The target was an acyl-CoA thioester hydrolase from the Bacteroidota/Chlorobiota group.

Target sequence: MPDDVPDALPDGAQHVHTTDLAVRWGDMDAVGHVNNSRFFSYFEEARVEWLKATLDAATFAESGPVLAHASCDFERPVHHPATLHLDVYAERPGRSSLTTHYAARLDGSGDAAAFGTAVLVWVSAESGDPVPMPDLGLE

Starting nanobody, numbered sequentially along the chain: EVQLVESGGGLVQPGGSLTLSCAASGFTFSTKYMAWYRQAPGKKRELVAFIYSDGDTAYMDSVKGRFTISRDNAKNSVYLQMNSLRAEDTAVYYCAARDSYTYRRSWGQGTLVTVSS

Every structure and binding effect described here was computed rather than measured.

## Trial 1: position 58

Mutating the binder's Ala58 to Tyr gave far weaker predicted binding than the starting design. This CDR2 alanine had only grazed target Ala57. The tyrosine packed against it, but binder Phe50 lost its contact with target Phe60, suggesting that the added bulk disturbed more valuable packing nearby.

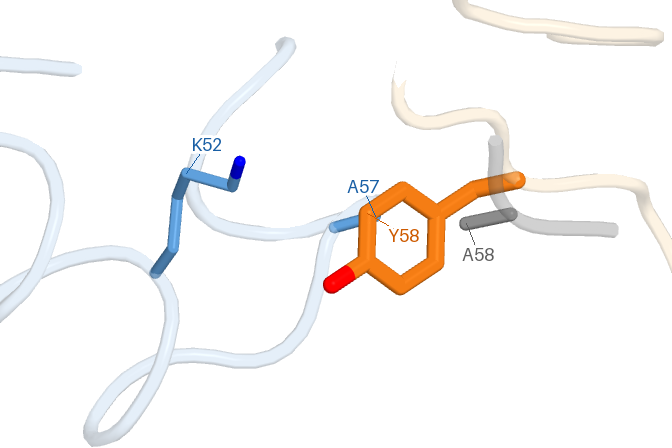
Ala58 to Tyr, with the old side chain in gray, the new one in orange, and target Lys52 and Ala57 in blue. Only one of the repeated predictions is pictured each time, with dashes for its possible hydrogen bonds; the discussion ignores those that don't recur across predictions.

## Trial 2: positions 52 and 100

Two mutations were made to the binder, Tyr52 to Trp and Ser100 to Thr, and predicted binding improved, making this the running best. In CDR2, Trp52 lay against target Lys52 and Phe60 as the tyrosine had. In CDR3, Ser100 had brushed target Glu44, while Thr100 made no lasting contact.

Elsewhere, binder Leu47 shifted from target Ala58 to Ala61, binder Met60 picked up target Ala58, and binder Arg98 stopped packing against target Phe60. The larger indole may have covered its patch better, but neither mutation was tested alone.

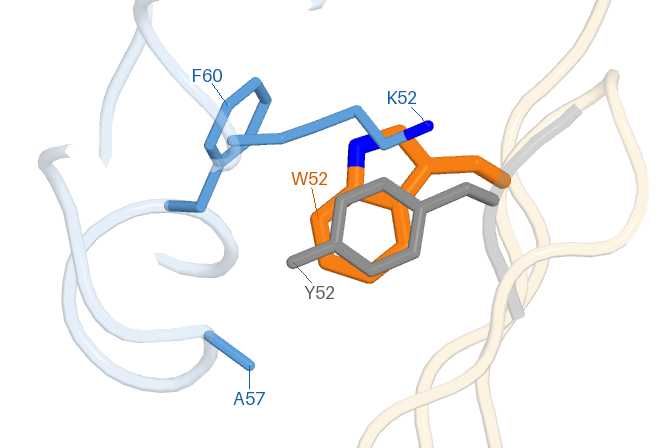
Tyr52 to Trp, with target Lys52, Ala57 and Phe60.

## Trial 3: position 103

The Tyr103 to Phe variant was predicted to bind about as tightly as the running best and was not kept. Both rings, in CDR3, rested on target Phe60, Ser63 and Gly64, although phenylalanine traded target Pro65 for Ala125. The tyrosine hydroxyl apparently added little in this background.

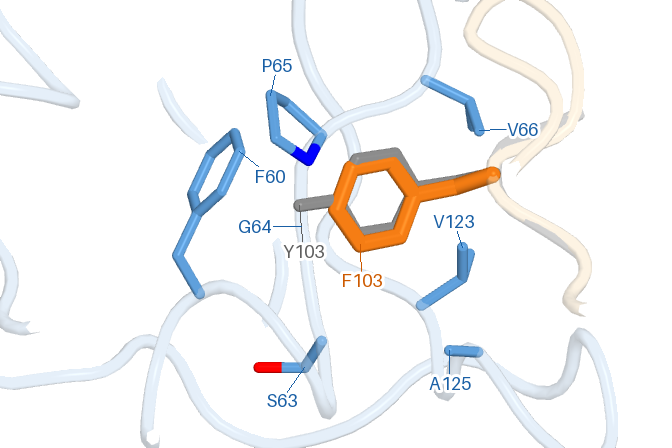
Tyr103 to Phe, with target Phe60, Ser63, Gly64, Pro65 and Ala125.

## Trial 4: positions 98, 103 and 104

With Arg98 to Gly, Tyr103 to His and Arg104 to Gly, the binder was expected to associate far less readily than the running best. Arg98 had hydrogen-bonded to the target backbone at Phe60 and Ala61, Arg104 had done so at Glu126, and the Tyr103 ring had covered the stretch around target Gly64. The variant could not be placed reliably. Two glycines would remove side chains and probably loosen CDR3, though no single mutation could be blamed.

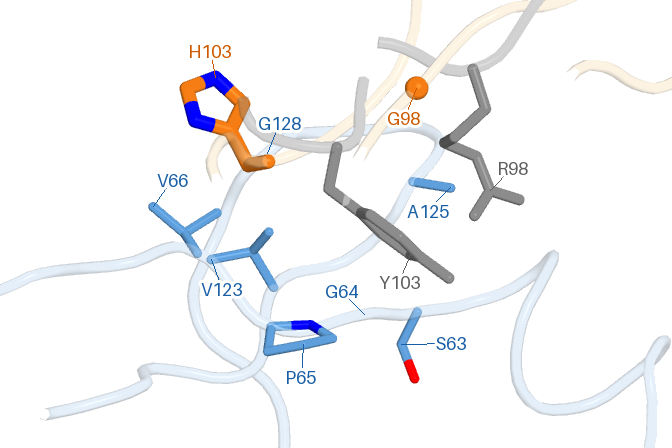
Tyr103 to His and Arg98 to Gly, with target Ser63, Gly64, Pro65 and Ala125.

## Trial 5: position 104

Assessed alone, Arg104 to Tyr gave weaker modelled binding than the running best. The tyrosine still lay against target Ser127 and Gly128, but the hydrogen bond to the backbone of target Glu126 disappeared, as did binder Arg98's contact with target Ala125. A long, flexible hydrogen-bond donor seemed to suit this target loop better than a ring.

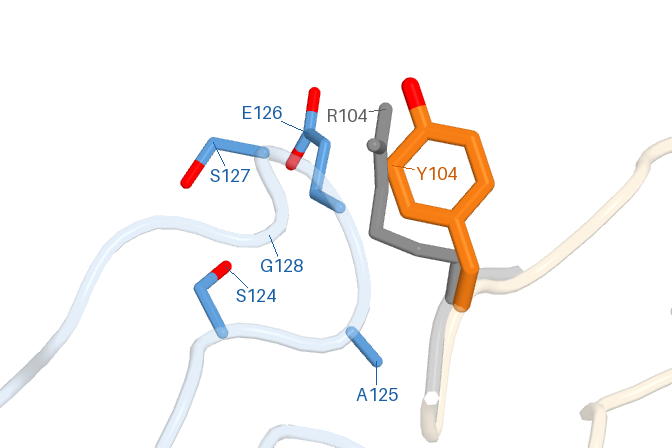
Arg104 to Tyr, with target residues Ser124 through Gly128.

## Trial 6: positions 56, 98 and 103

The binder received Asp56 to Asn, Arg98 to Ile and Tyr103 to Asn, and predicted binding declined steeply. Asp56 in CDR2 had formed a salt bridge with target Lys52, which a neutral amide cannot do. Arg98's hydrogen-bonding group and Tyr103's ring went at the same time. No trustworthy model of the complex emerged, and the separate costs remained unknown.

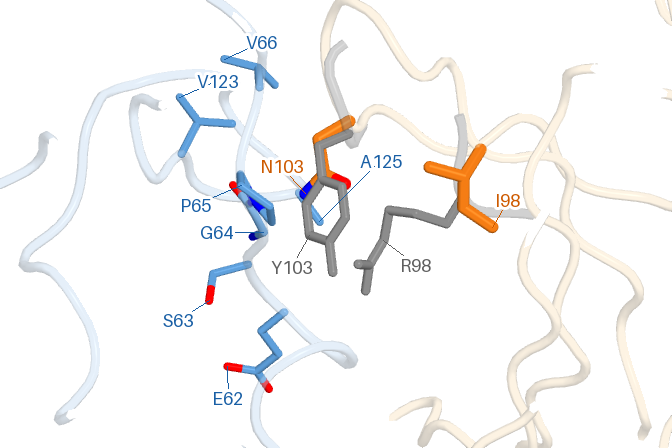
Tyr103 to Asn and Arg98 to Ile, with target Glu62 through Val66, Val123 and Ala125.

## Trial 7: position 105

The Arg105 to Tyr variant was computed to bind less tightly than the running best. This CDR3 arginine had formed salt bridges with target Glu62 and Glu126. Tyrosine preserved the hydrogen bond to the backbone of target Ala61 and the packing against target Ala125, but lost the salt bridges and the backbone-to-backbone bond with Ala125. Binder Arg98 and Trp107 also lost contacts. Positive charge probably mattered between these glutamates.

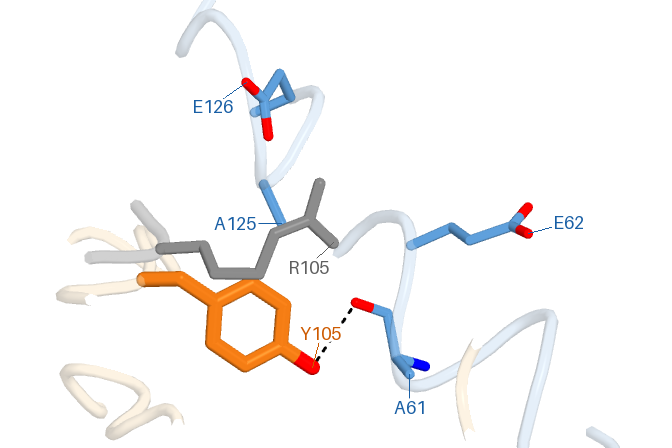
Arg105 to Tyr, with target Ala61, Glu62, Ala125 and Glu126.

## Trial 8: position 105

With Arg105 to Ala, the binder was predicted to associate far less readily than the running best. Of the arginine's contacts, only the backbone bond to target Ala125 survived. Binder Tyr33 also came away from target Phe60, and binder Trp107 from target Glu126. The larger drop than with tyrosine suggested that reach and hydrogen bonding counted here as well as charge.

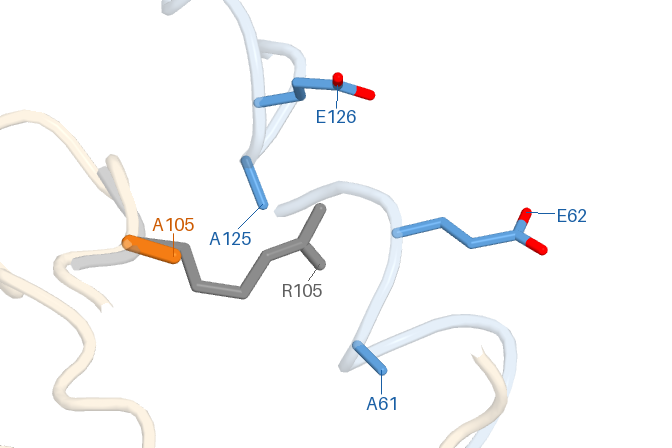
Arg105 to Ala, with target Ala61, Glu62, Ala125 and Glu126.

## Trial 9: positions 33 and 52

Combining Tyr33 to Phe with Trp52 to Tyr gave weaker predicted binding than the running best. Phe33 in CDR1 kept the contact with target Phe60 and added Val48, while binder Tyr52 still met target Lys52 and Phe60. The contacts therefore did not explain the decline. It fitted a preference for tryptophan at 52, but the missing hydroxyl at 33 could also have contributed.

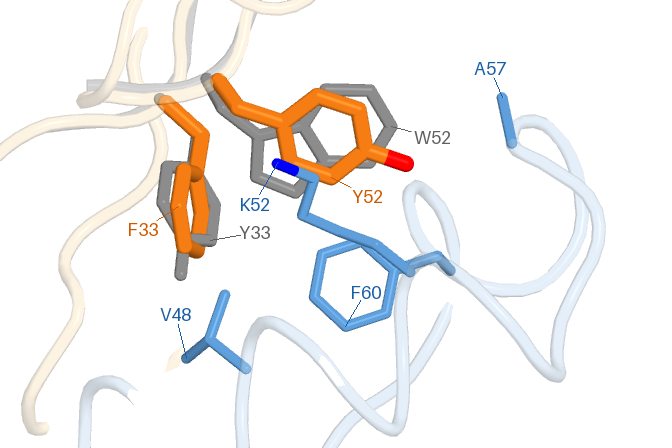
Trp52 to Tyr and Tyr33 to Phe, with target Val48, Lys52, Ala57 and Phe60.

## Trial 10: positions 33, 52 and 102

The mutations were Tyr33 to Val, Trp52 to Leu and Thr102 to Met, and the computed outcome was a large decline in binding. Both aromatics had leaned on target Phe60, whereas Thr102 in CDR3 had only skimmed target Val66 and Val123. Smaller aliphatic side chains may have left Phe60 poorly covered, but the variant's placement was uncertain and methionine could have carried its own cost.

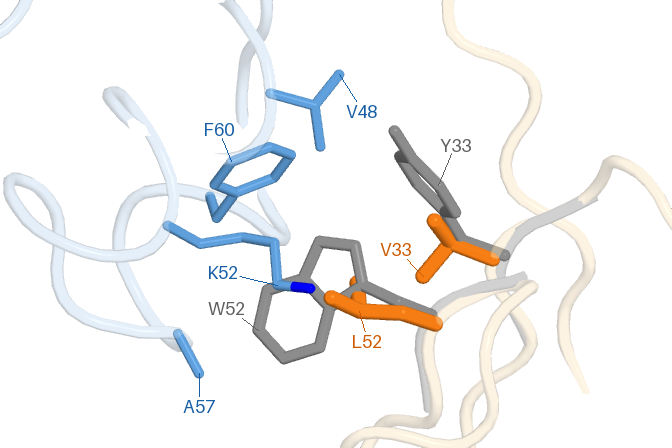
Trp52 to Leu and Tyr33 to Val, laid onto the earlier design's pose, with target Val48, Lys52, Ala57 and Phe60.

## Trial 11: positions 52, 101 and 103

The variant carrying Trp52 to Tyr, Tyr101 to Ala and Tyr103 to Phe was predicted to bind far less tightly than the running best. It had no dependable binding geometry. Phe103 alone had been neutral and Tyr52 had allowed a defined complex before, which cast suspicion on Ala101. Since Tyr101 had scarcely reached target Val66, its ring may have supported the shape of CDR3 instead, although this was not isolated.

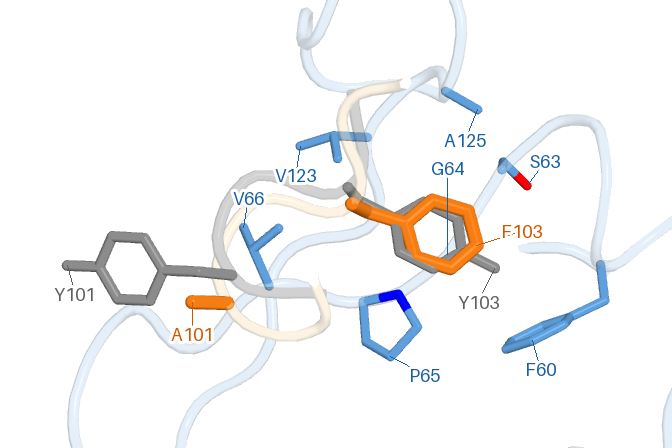
Tyr103 to Phe and Tyr101 to Ala, with target Phe60, Ser63 through Val66, and Val123.

## Trial 12: position 103

With Tyr103 to Ser, the binder was expected to associate more readily than the running best, and the mutation was carried forward. Serine gave up the ring's packing against target Phe60, Ser63 and Pro65, stayed on Gly64, and gained a hydrogen bond to the Pro65 backbone. That bond plausibly outweighed the lost packing, which also included binder Arg98's against target Ala61.

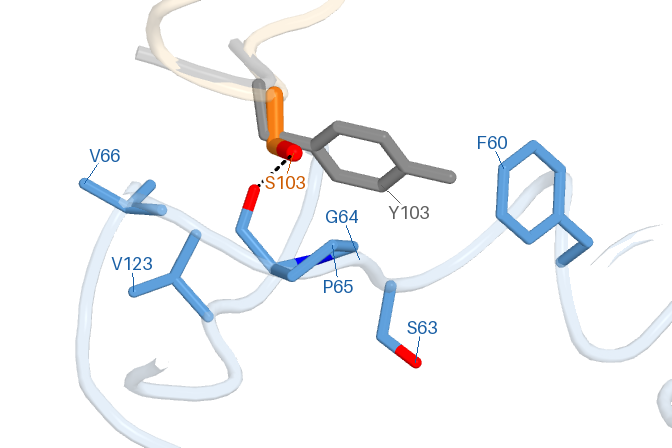
Tyr103 to Ser, with target Phe60, Ser63, Gly64 and Pro65.

## Trial 13: position 102

Thr102 to His gave far weaker modelled binding than the running best. Threonine had made only glancing contact with target Val66 and Val123, and histidine found no stable partner. Next door, binder Ser103 lost its hold on target Gly64 and Pro65, and framework Tyr37 lost its bond to the backbone of target Ala61. The bulkier residue probably displaced the loop.

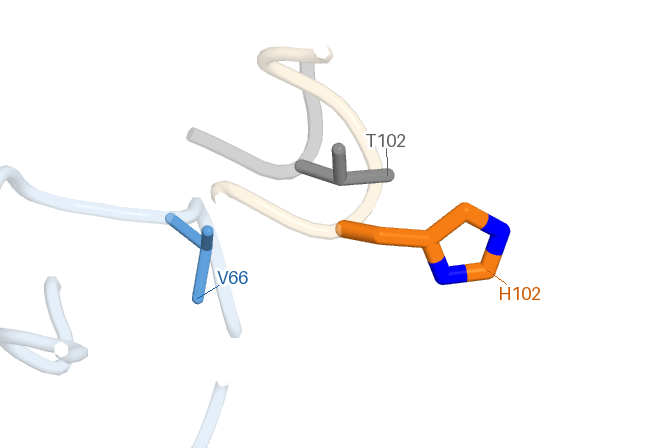
Thr102 to His, with target Val66.

## Trial 14: positions 53, 98 and 103

Ser53 to Thr, Arg98 to Leu and Ser103 to Tyr were made together, and predicted binding improved, giving a new running best. Position 53 in CDR2 had no persistent target contact either way. Arg98 had hydrogen-bonded to the target backbone at Phe60, Ala61 and Ser63, whereas leucine simply packed against Ala61.

The restored Tyr103 covered target Ser63, Gly64 and Pro65 and now hydrogen-bonded to the Phe60 backbone, seemingly taking over part of the arginine's job. The preferred residue at 103 may thus have depended on position 98, although the gain belonged to all three mutations as a set.

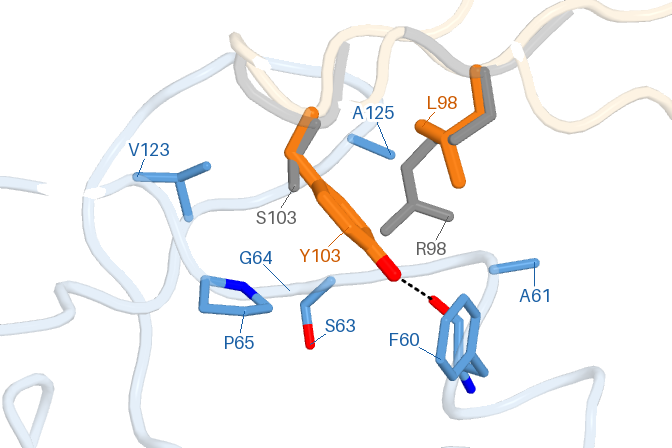
Ser103 to Tyr and Arg98 to Leu, with target Phe60, Ala61, Ser63, Gly64 and Pro65.

## Trial 15: positions 33 and 103

The variant with Tyr33 to Asp and Tyr103 to Ile was computed to bind far less tightly than the running best. No convincing complex was obtained. Aspartate would put a charge where a ring had met target Phe60, and isoleucine could not reproduce Tyr103's side-chain hydrogen bonding. Either might have caused the drop.

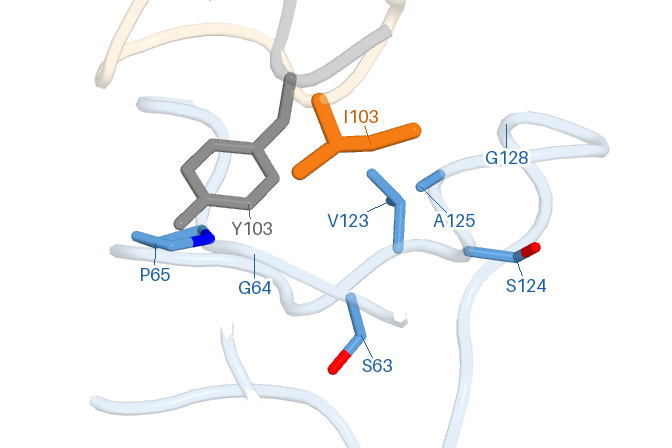
Tyr103 to Ile, with target Ser63, Gly64, Pro65 and Ala125.

## Trial 16: positions 52, 101 and 103

With Trp52 to Phe, Tyr101 to Arg and Tyr103 to Ile, the binder was predicted to associate far less readily than the running best. Its position on the target was unresolved. The mutations shrank the ring facing target Lys52 and Phe60, put a charge where Tyr101 had grazed target Val66, and removed the tyrosine bonded to the Phe60 backbone. Their effects could not be separated.

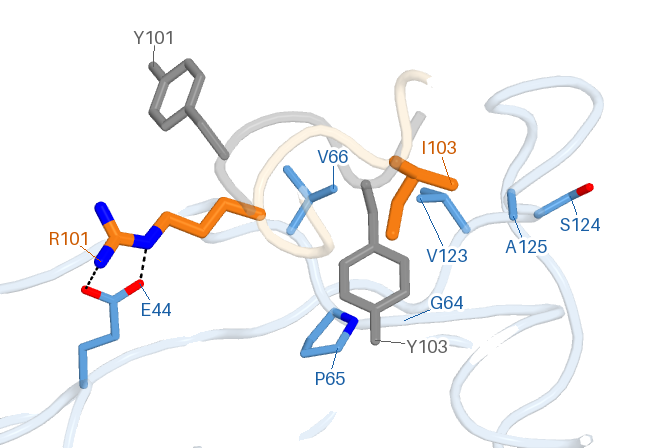
Tyr103 to Ile and Tyr101 to Arg, with target Glu44, Gly64, Pro65, Val66 and Val123.

## What the predictions favored

The overall best was the trial 14 design, with far better predicted binding than the start and a confidently modelled interface. It carried Tyr52 to Trp, Ser53 to Thr, Arg98 to Leu and Ser100 to Thr.

Final sequence: EVQLVESGGGLVQPGGSLTLSCAASGFTFSTKYMAWYRQAPGKKRELVAFIWTDGDTAYMDSVKGRFTISRDNAKNSVYLQMNSLRAEDTAVYYCAALDTYTYRRSWGQGTLVTVSS

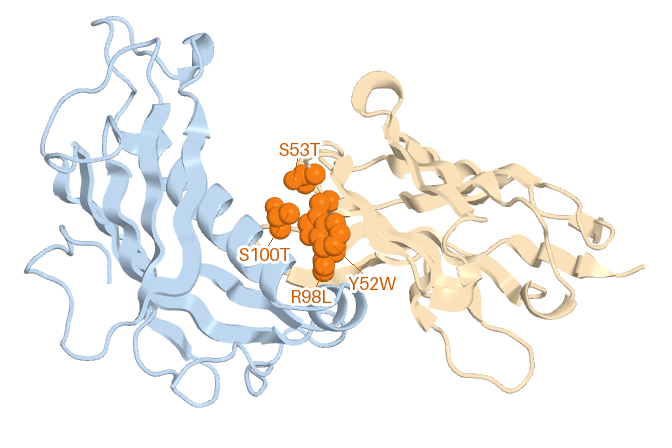
The whole final complex, with the target in pale blue, the binder in pale orange, and side chains that differ from the start as orange spheres.

The predictions favored aromatic binder residues around target Phe60, namely Tyr33, Phe50 and Trp52. They also favored complementary charge, most clearly binder Arg105 between target Glu62 and Glu126. Binder Asp54 and Asp56 paired with target Lys52, though neither was tested alone. Exposed target backbone was well served by hydrogen-bond donors: binder Arg104 for target Glu126 and, at binder position 103, either serine alongside Arg98 or tyrosine alongside Leu98.

On the binder, the predictions argued against bulky rings at 58 and 102 and against replacing Arg104 or Arg105. Removing the aromatics at 33, 52 or 101 also fared badly, though only in combined mutations. Even positions with little target contact deserved caution, since enlarging them could cost other residues their modelled grip.